The target is a DUF4189 domain-containing protein from the cyanobacterium Roseofilum, possibly one domain of a longer chain: MNNPVKFTIAIASAIAVQGLMPNIALADYGAIAYSRNTGRWGASWQQLYSSLARDTAVRYCDRRDCVVEALIENTCGALARKRNNTQVVATGFSDRRDQAGNRALQACGSDCQLVTTVCSNSDN
The binder is a nanobody, a single antibody domain, and this is the starting design: QVQLQESGGGLVQPGGSLRLSCAASGRIYDVLQSSWFRQAPGKEREFVAVALKIGDSTFYADSVQGRFTVSRDDAKNTVYLQMNSLKPEDTAVYYCAIHARTSSGKYRVYWGQGTQVTVSS

Folding the sequences together gives this model.
């Protein structure tokens, strides 16, 4: 049950071993990476490992100064920034996508915009 | 409906090579990420390799770095895993997964059903 996963579907092949199904996600990680120098960003979701979530997000951010600003485990995370200053960012987290965004904006303060919102265990 | 079909598994002696293929069928708009995982009996599924769309970037688990190579052929919607210098500890069921979308819209993860690789004298 655990290592689990989300559900799976039809693949009931015991052959395998502990036999669990490919459509079951054990833990869903996501990440948001961001370049404070440029405002560029990358994201990842539905990753089985936090390290893979981080590395994938950083690769899509595609700048030398990209760092992970939000690691997201079985929830939603958002990143917000000042409209006029790429150096100022804030994060917010919630099980609800809209609430995560609102929390990021609130933490960022005035004159902020959302960069992105990612839910780790949803299609994005 | 997207379906993934893995092939190329089998029995091989230590030091040998195998090439796994994972062909996706169905209407695929694009594929953002293609991954290989494996699961040995009594163990948790572990990451093996990933190929990202951007820059043809690849990442590998430490245990296979330098021996395995992942690649993708987007024209055939197929991802490959070339496995060289195989060891008994590489014995596992190998699964492929893709993050793909079938129309304009969200990316979704699809999993194959697995192919057995056995490395044994």
């Amino acid at each position: 049950m655990n290592n689990p996963v989300k559900f799976t579907i039809a693949i009931a092949s015991a052959i395998a071993v502990q036999g669990l199904m490919p459509n079951i996600a054990l833990a869903d990680y996501g990440a948001i990476a961001y370049s404070r120098n440029t405002g560029r960003w990358g994201a990842s979701w539905q990753q089985l490992y936090s390290s893979l979530a981080r590395d994938t997000a950083v690769r899509y951010c595609d700048r030398r100064d990209c760092v992970v600003e939000a690691l997201i485990e079985n929830t939603c995370g958002a990143l917000a920034r000042k409209r006029n200053n790429t150096q100022v960012v804030a994060t917010g987290f919630s099980d609800r996508r809209d609430q995560a965004g609102n929390r990021a904006l609130q933490a960022c303060g005035s004159d902020c915009q959302l960069v992105t919102t990612v839910c780790s265990n949803s299609d994005n | 409906q997207v379906q993934l079909q893995e092939s190329g598994g089998g029995l091989v002696q230590p030091g040998g090579s195998l090439r796994l293929s994972c062909a996706a069928s169905g209407r695929i708009y694009d594929v953002l990420q293609s991954s290989w995982f494996r699961q040995a009996p009594g163990k948790e599924r572990e990451f093996v390799a990933v190929a990202l769309k951007i820059g043809d970037s690849t990442f590998y688990a430490d245990s296979v770095q330098g021996r395995f190579t992942v690649s993708r052929d987007d024209a055939k919607n197929t991802v490959y895993l070339q496995m060289n210098s195989l060891k008994p500890e590489d014995t596992a069921v190998y699964y492929c997964a893709i993050h793909a979308r079938t129309s304009s819209g969200k990316y979704r993860v699809y999993w194959g059903q697995g192919t057995q690789v056995t490395v044994s004298s």

Everything said here about structure and binding, including how each change fares, comes from computer prediction; none of it has been measured in a laboratory. Residues are numbered sequentially along each chain as shown.

In the starting model, the nanobody covers a helix and a neighbouring loop of the target. Its first two binding loops, CDR1 and CDR2, sit over the helix, where L32, L52 and I54 pack around target residues T56, R59 and Y60. Its third loop, CDR3, reaches across W45 and Q46 to D123 and N124 near the target's end. Framework residues F37, F47 and W111 add greasy contacts around L48, Y49 and L52 of the target. Each step below tries one change on the running best, which at first is the starting design.

### Step 1: H99R

The change replaces H99, in CDR3, with arginine. In the H99R variant, recognition of the target is predicted to be much poorer, so the starting design stays the running best. The histidine side chain hydrogen-bonds to the backbone of target residues W45 and Q46. With arginine, the model finds no placement it trusts, so the replacement contacts are unknown. Arginine is longer and carries a full charge, which probably suits this spot less well.

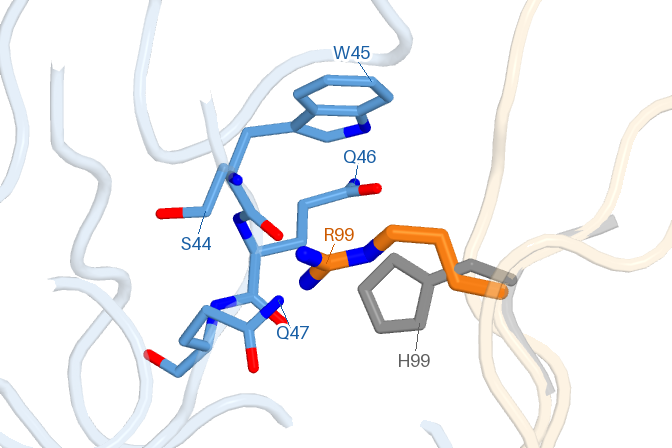
Close-up of H99R laid onto the earlier design's pose, with the old side chain in gray, the new one in orange and target residues S44, W45, Q46 and Q47 in blue. Each close-up shows one of several predicted models, with close polar atoms joined by dashes; a bond that most other predictions lack is treated as absent in the text.

### Step 2: K106G

Here K106, further along CDR3, becomes glycine. Should the binder carry K106G, its affinity for the target is predicted to fall sharply, and the running best is unchanged. K106 packs on D123 and N124 of the target, with its positive charge near the negative D123, although the target's R97, of like charge, is also close. Glycine has no side chain to offer in return, which likely explains at least part of the loss. The model is unsure where this variant sits.

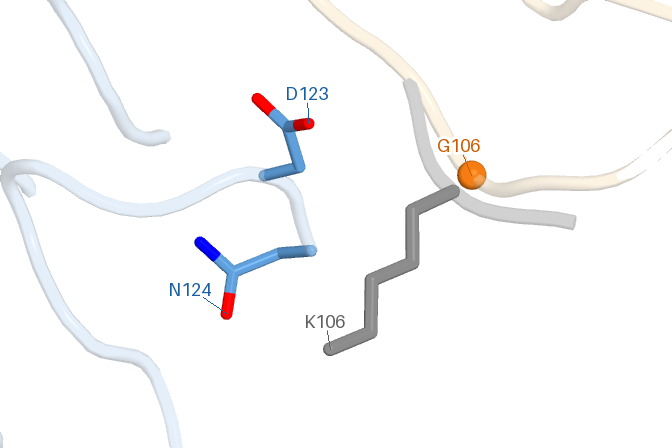
Close-up of K106G laid onto the earlier design's pose, with target residues D123 and N124.

### Step 3: L52A

L52, in CDR2, is cut back to alanine. If the binder is given L52A, it will likely bind the target much worse, and the change is not kept. Leucine packs against T56, R59 and Y60 on the target's helix. Alanine is also nonpolar but much smaller, so it probably fills too little of that space. No dependable pose emerges to show what remains.

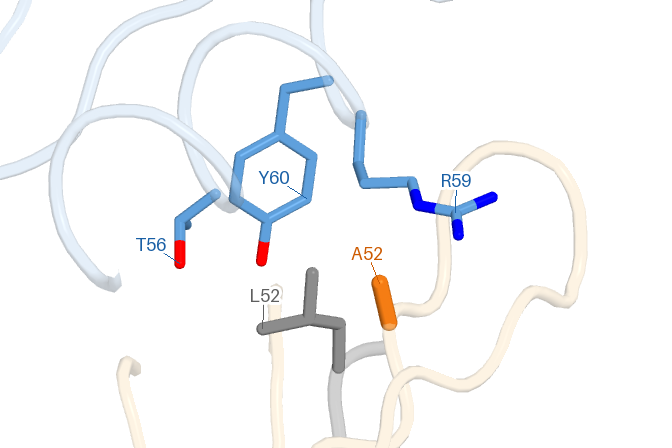
Close-up of L52A, with target residues T56, R59 and Y60.

### Step 4: Y107H

This change swaps Y107, in CDR3, for histidine. In the Y107H variant, recognition of the target is predicted to be far poorer, and the starting design remains the running best. Y107 lays its aromatic ring against the target's W45. Histidine keeps a ring, but a smaller and more polar one, which may be a weaker partner for tryptophan. Again, the prediction cannot place the variant with confidence.

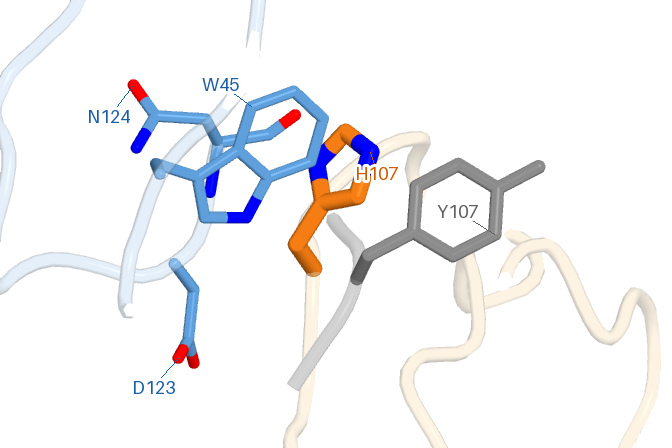
Close-up of Y107H laid onto the earlier design's pose, with target residues W45, D123 and N124.

### Step 5: L52S

Position 52 is tried again, this time with serine. Should the binder carry L52S, its affinity for the target is predicted to fall by a wide margin, so L52 stays. The packing at stake is the same, on the target's T56, R59 and Y60. Serine is both small and polar, so it likely gives up the bulk and the greasy character that leucine supplies. Its own contacts cannot be read from so uncertain a model.

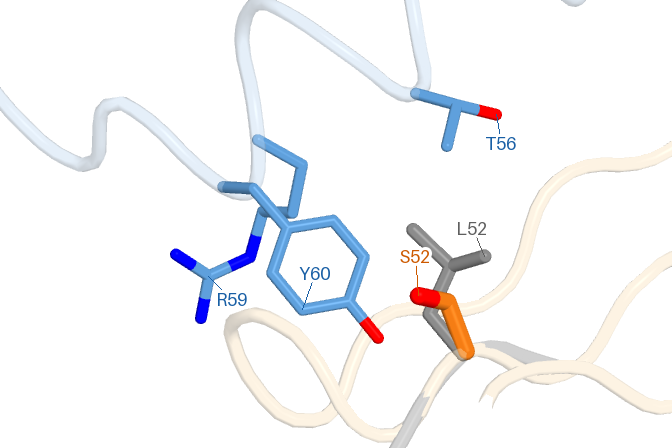
Close-up of L52S laid onto the earlier design's pose, with target residues T56, R59 and Y60.

### Step 6: F59N

F59, at the far end of CDR2, is replaced by asparagine. If the binder is given F59N, it will likely bind the target much worse, and the running best carries on without it. In the model, F59 packs against D55 of the target. Asparagine is smaller and polar, and the loss of the broad aromatic surface is the likeliest reason for the drop. The variant has no reliable pose to confirm this.

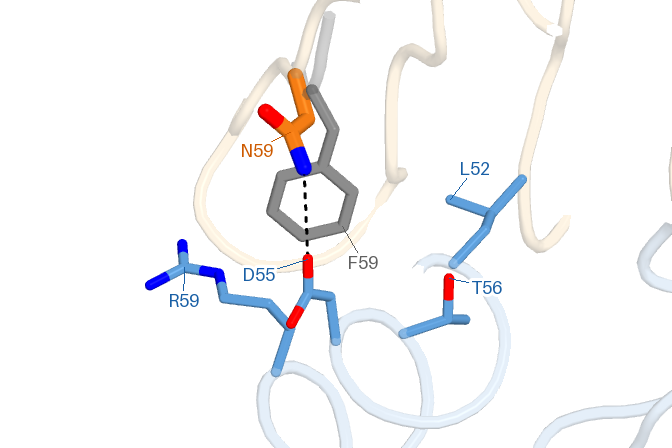
Close-up of F59N, with target residues L52, D55, T56 and R59.

### Step 7: L32S

In CDR1, L32 becomes serine. In the L32S variant, recognition of the target is predicted to be much poorer, and the change is dropped. L32 does two jobs: its side chain packs on the target's W45 and Y60, and its backbone hydrogen-bonds to Y60. Serine could in principle keep the backbone bond, but it has little to set against two aromatic residues. Lost greasy packing is therefore the likelier cause, though the variant's pose is too uncertain to check.

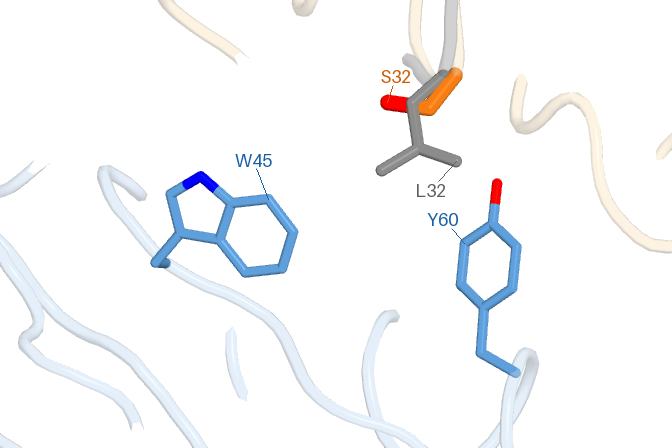
Close-up of L32S laid onto the earlier design's pose, with target residues W45 and Y60.

### Step 8: K106P

K106 is tested once more, now as proline. Should the binder carry K106P, its affinity for the target is predicted to fall, clearly but less drastically than with glycine. The lysine stays in the running best. Proline does have some bulk, but it lacks the positive charge and reach that lysine brings to D123 and N124. That shortfall is shared with glycine and may matter in both cases. Here too the model commits to no firm placement.

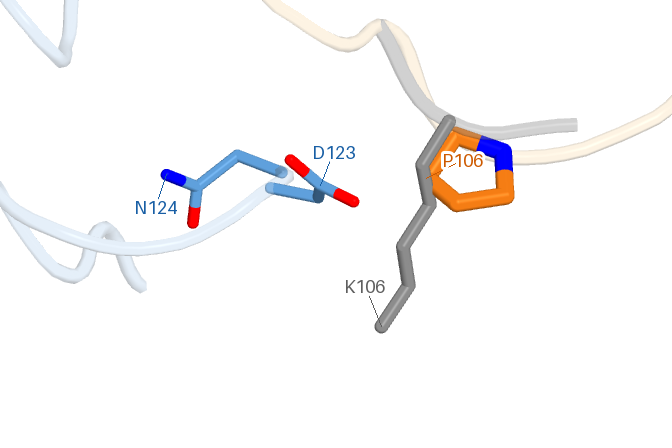
Close-up of K106P, with target residues D123 and N124.

### Step 9: L52F

The next change at position 52 goes larger, from leucine to phenylalanine. If the binder is given L52F, it will likely bind the target much worse, and leucine holds its place. Phenylalanine is greasy enough for the surface formed by T56, R59 and Y60, so polarity is not the problem. Its bulkier, flat ring probably fits poorly where leucine fits well. The uncertain pose leaves that as an inference.

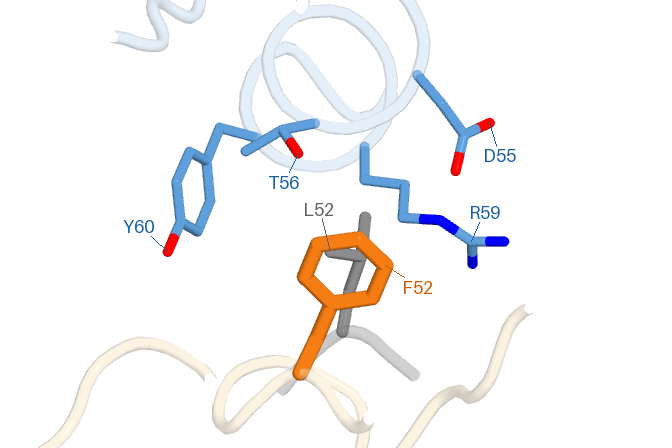
Close-up of L52F, with target residues D55, T56, R59 and Y60.

### Step 10: H99N

H99 is changed to asparagine. In the H99N variant, recognition of the target is predicted to be far poorer, so the histidine is retained. Asparagine is uncharged and able to hydrogen-bond, so it might seem a fair stand-in for the contact with the backbone of W45 and Q46. It is smaller, though, and lacks the ring, so the ability to hydrogen-bond is apparently not enough. Where it ends up is not predicted with any certainty.

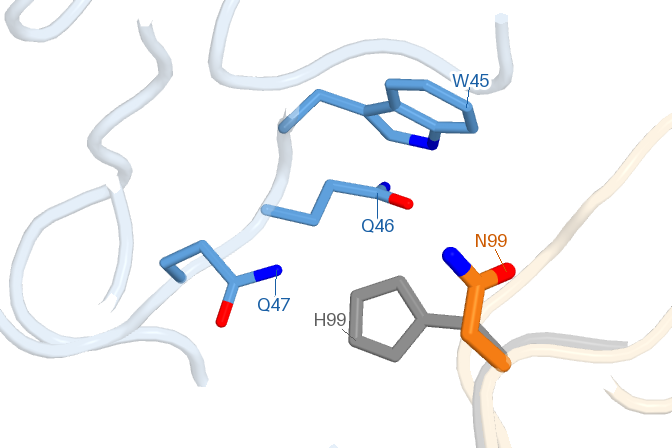
Close-up of H99N laid onto the earlier design's pose, with target residues W45, Q46 and Q47.

### Step 11: I54L

I54, at the tip of CDR2, becomes leucine. Should the binder carry I54L, its affinity for the target is predicted to fall, and the running best stays as it is. I54 packs on R59, Y60 and D62 of the target. Leucine has the same size and greasiness and differs only in where it branches, so side-chain shape may be what counts. The contacts alone do not explain the result, and the variant's pose is not trustworthy.

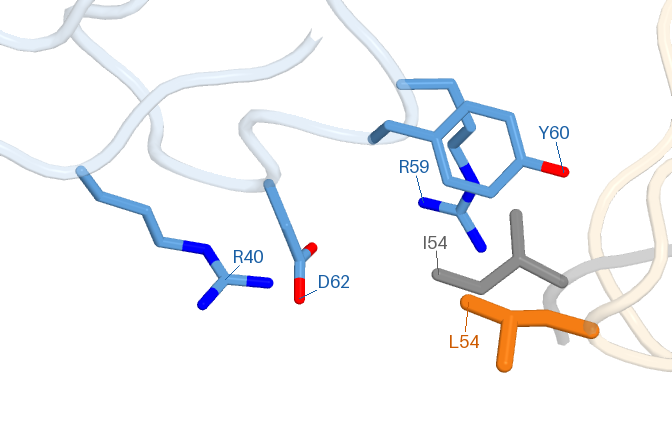
Close-up of I54L, with target residues R40, R59, Y60 and D62.

### Step 12: G55P

Next door, G55 is replaced by proline. If the binder is given G55P, it will likely bind the target much worse, and the glycine remains. G55 makes only slight contact with the target's R59, so there is little binding surface to lose. Proline is rigid where glycine is flexible, and it may disturb the loop that holds its neighbours in place. With no settled pose, that stays a guess.

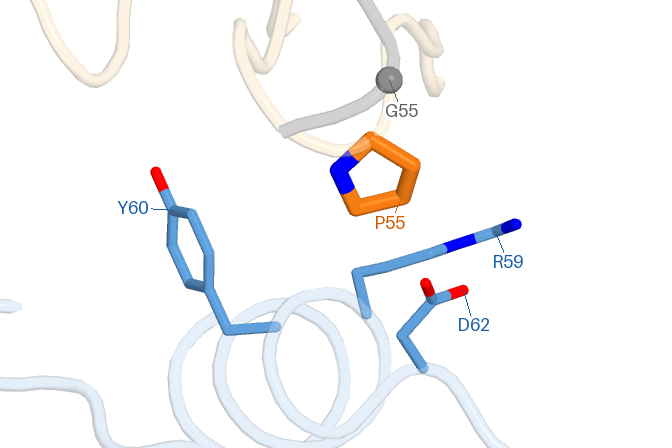
Close-up of G55P, with target residues R59, Y60 and D62.

### Step 13: H99K

H99 is now exchanged for lysine. In the H99K variant, recognition of the target is predicted to be much poorer, and the starting design is still the running best. Lysine can hydrogen-bond, but it is long, flexible and charged, and probably cannot replace the compact histidine beside W45 and Q46. The model gives no confident view of its contacts.

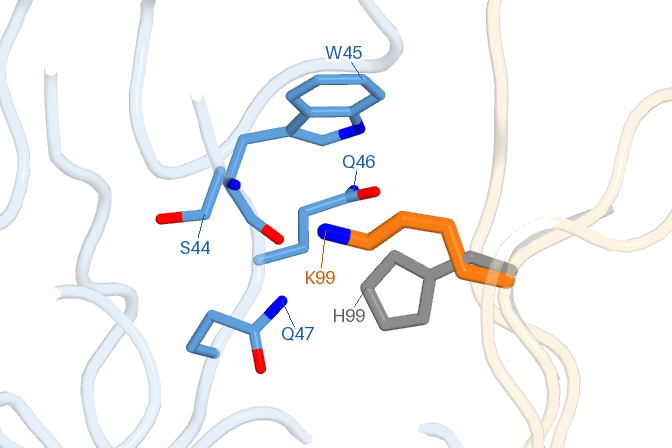
Close-up of H99K laid onto the earlier design's pose, with target residues S44, W45, Q46 and Q47.

### Step 14: G55N

G55 is changed again, to asparagine. Should the binder carry G55N, its affinity for the target is predicted to rise, and the design with N55 becomes the running best. Where glycine has no side chain, asparagine forms a hydrogen bond to the target's D62. The model also loses one, between the binder's S57 and the target's R59. The new polar contact with D62 probably outweighs that loss.

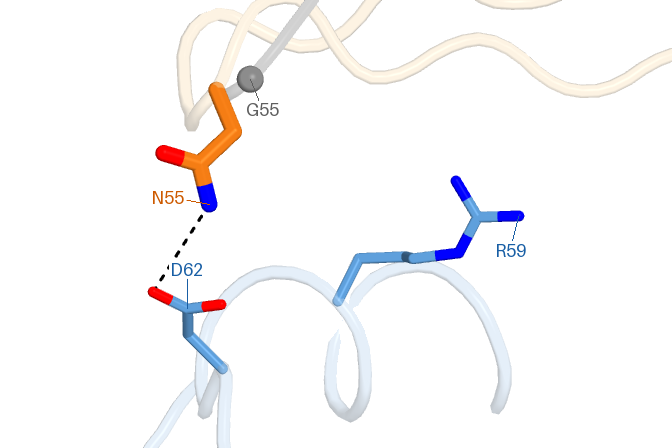
Close-up of G55N, with target residues R59 and D62.

### Step 15: R108T

With N55 in place, R108 in CDR3 becomes threonine. If the binder is given R108T, it will likely bind the target much better, and this design becomes the running best. R108 packs on the target's D123, and in the starting model it also forms a salt bridge there. Threonine gives up the charge but still packs on D123 and gains a hydrogen bond to Q46. Nearby, the backbone of the binder's Y107 gains a hydrogen bond to W45. A small polar side chain seems to suit this spot better than a long charged one.

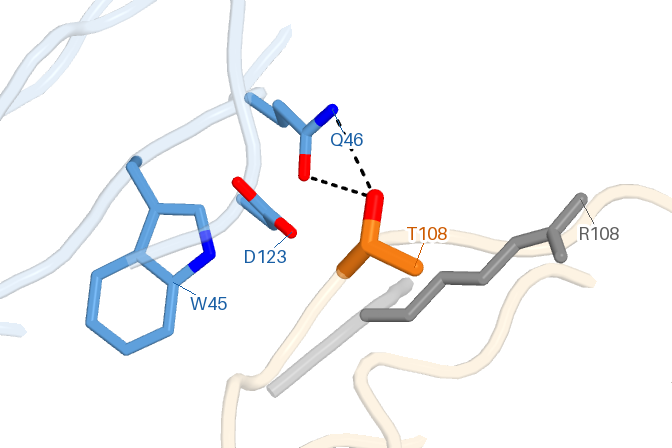
Close-up of R108T, with target residues W45, Q46 and D123.

### The final design

The overall best is the starting nanobody with G55N and R108T, predicted to bind far better than the start, with moderate confidence in its interface: QVQLQESGGGLVQPGGSLRLSCAASGRIYDVLQSSWFRQAPGKEREFVAVALKINDSTFYADSVQGRFTVSRDDAKNTVYLQMNSLKPEDTAVYYCAIHARTSSGKYTVYWGQGTQVTVSS

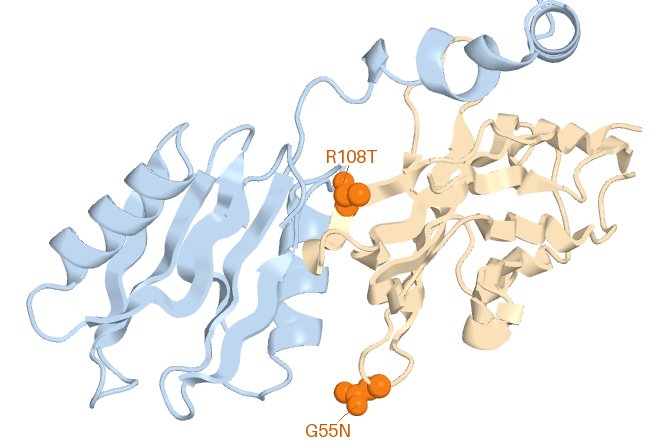
The whole final complex, with the target in pale blue, the binder in pale orange and the side chains that differ from the start as orange spheres.

### What this target wants from a binder

Over the helix, the predictions favor greasy side chains of a particular size. Position 52 wants leucine, since alanine, serine and phenylalanine all fare much worse against T56, R59 and Y60. Position 54 prefers isoleucine even to leucine, position 32 favors leucine over serine, and position 59 favors phenylalanine over asparagine. At position 55, a side chain that can hydrogen-bond to D62 helps, while proline is best avoided.

Around W45 and Q46, the predictions favor histidine at 99, where arginine, lysine and asparagine all fall well short, and tyrosine rather than histidine at 107. Near D123, lysine at 106 does better than glycine or proline, yet threonine beats arginine at 108. Positive charge is therefore not equally welcome across this patch; each position has to be judged separately.

The framework contacts at F37, R45, F47 and W111 are never varied here, so their importance remains open. Most of the losing variants also lack a reliable pose, which makes the reasons for their losses less certain than the predicted losses themselves.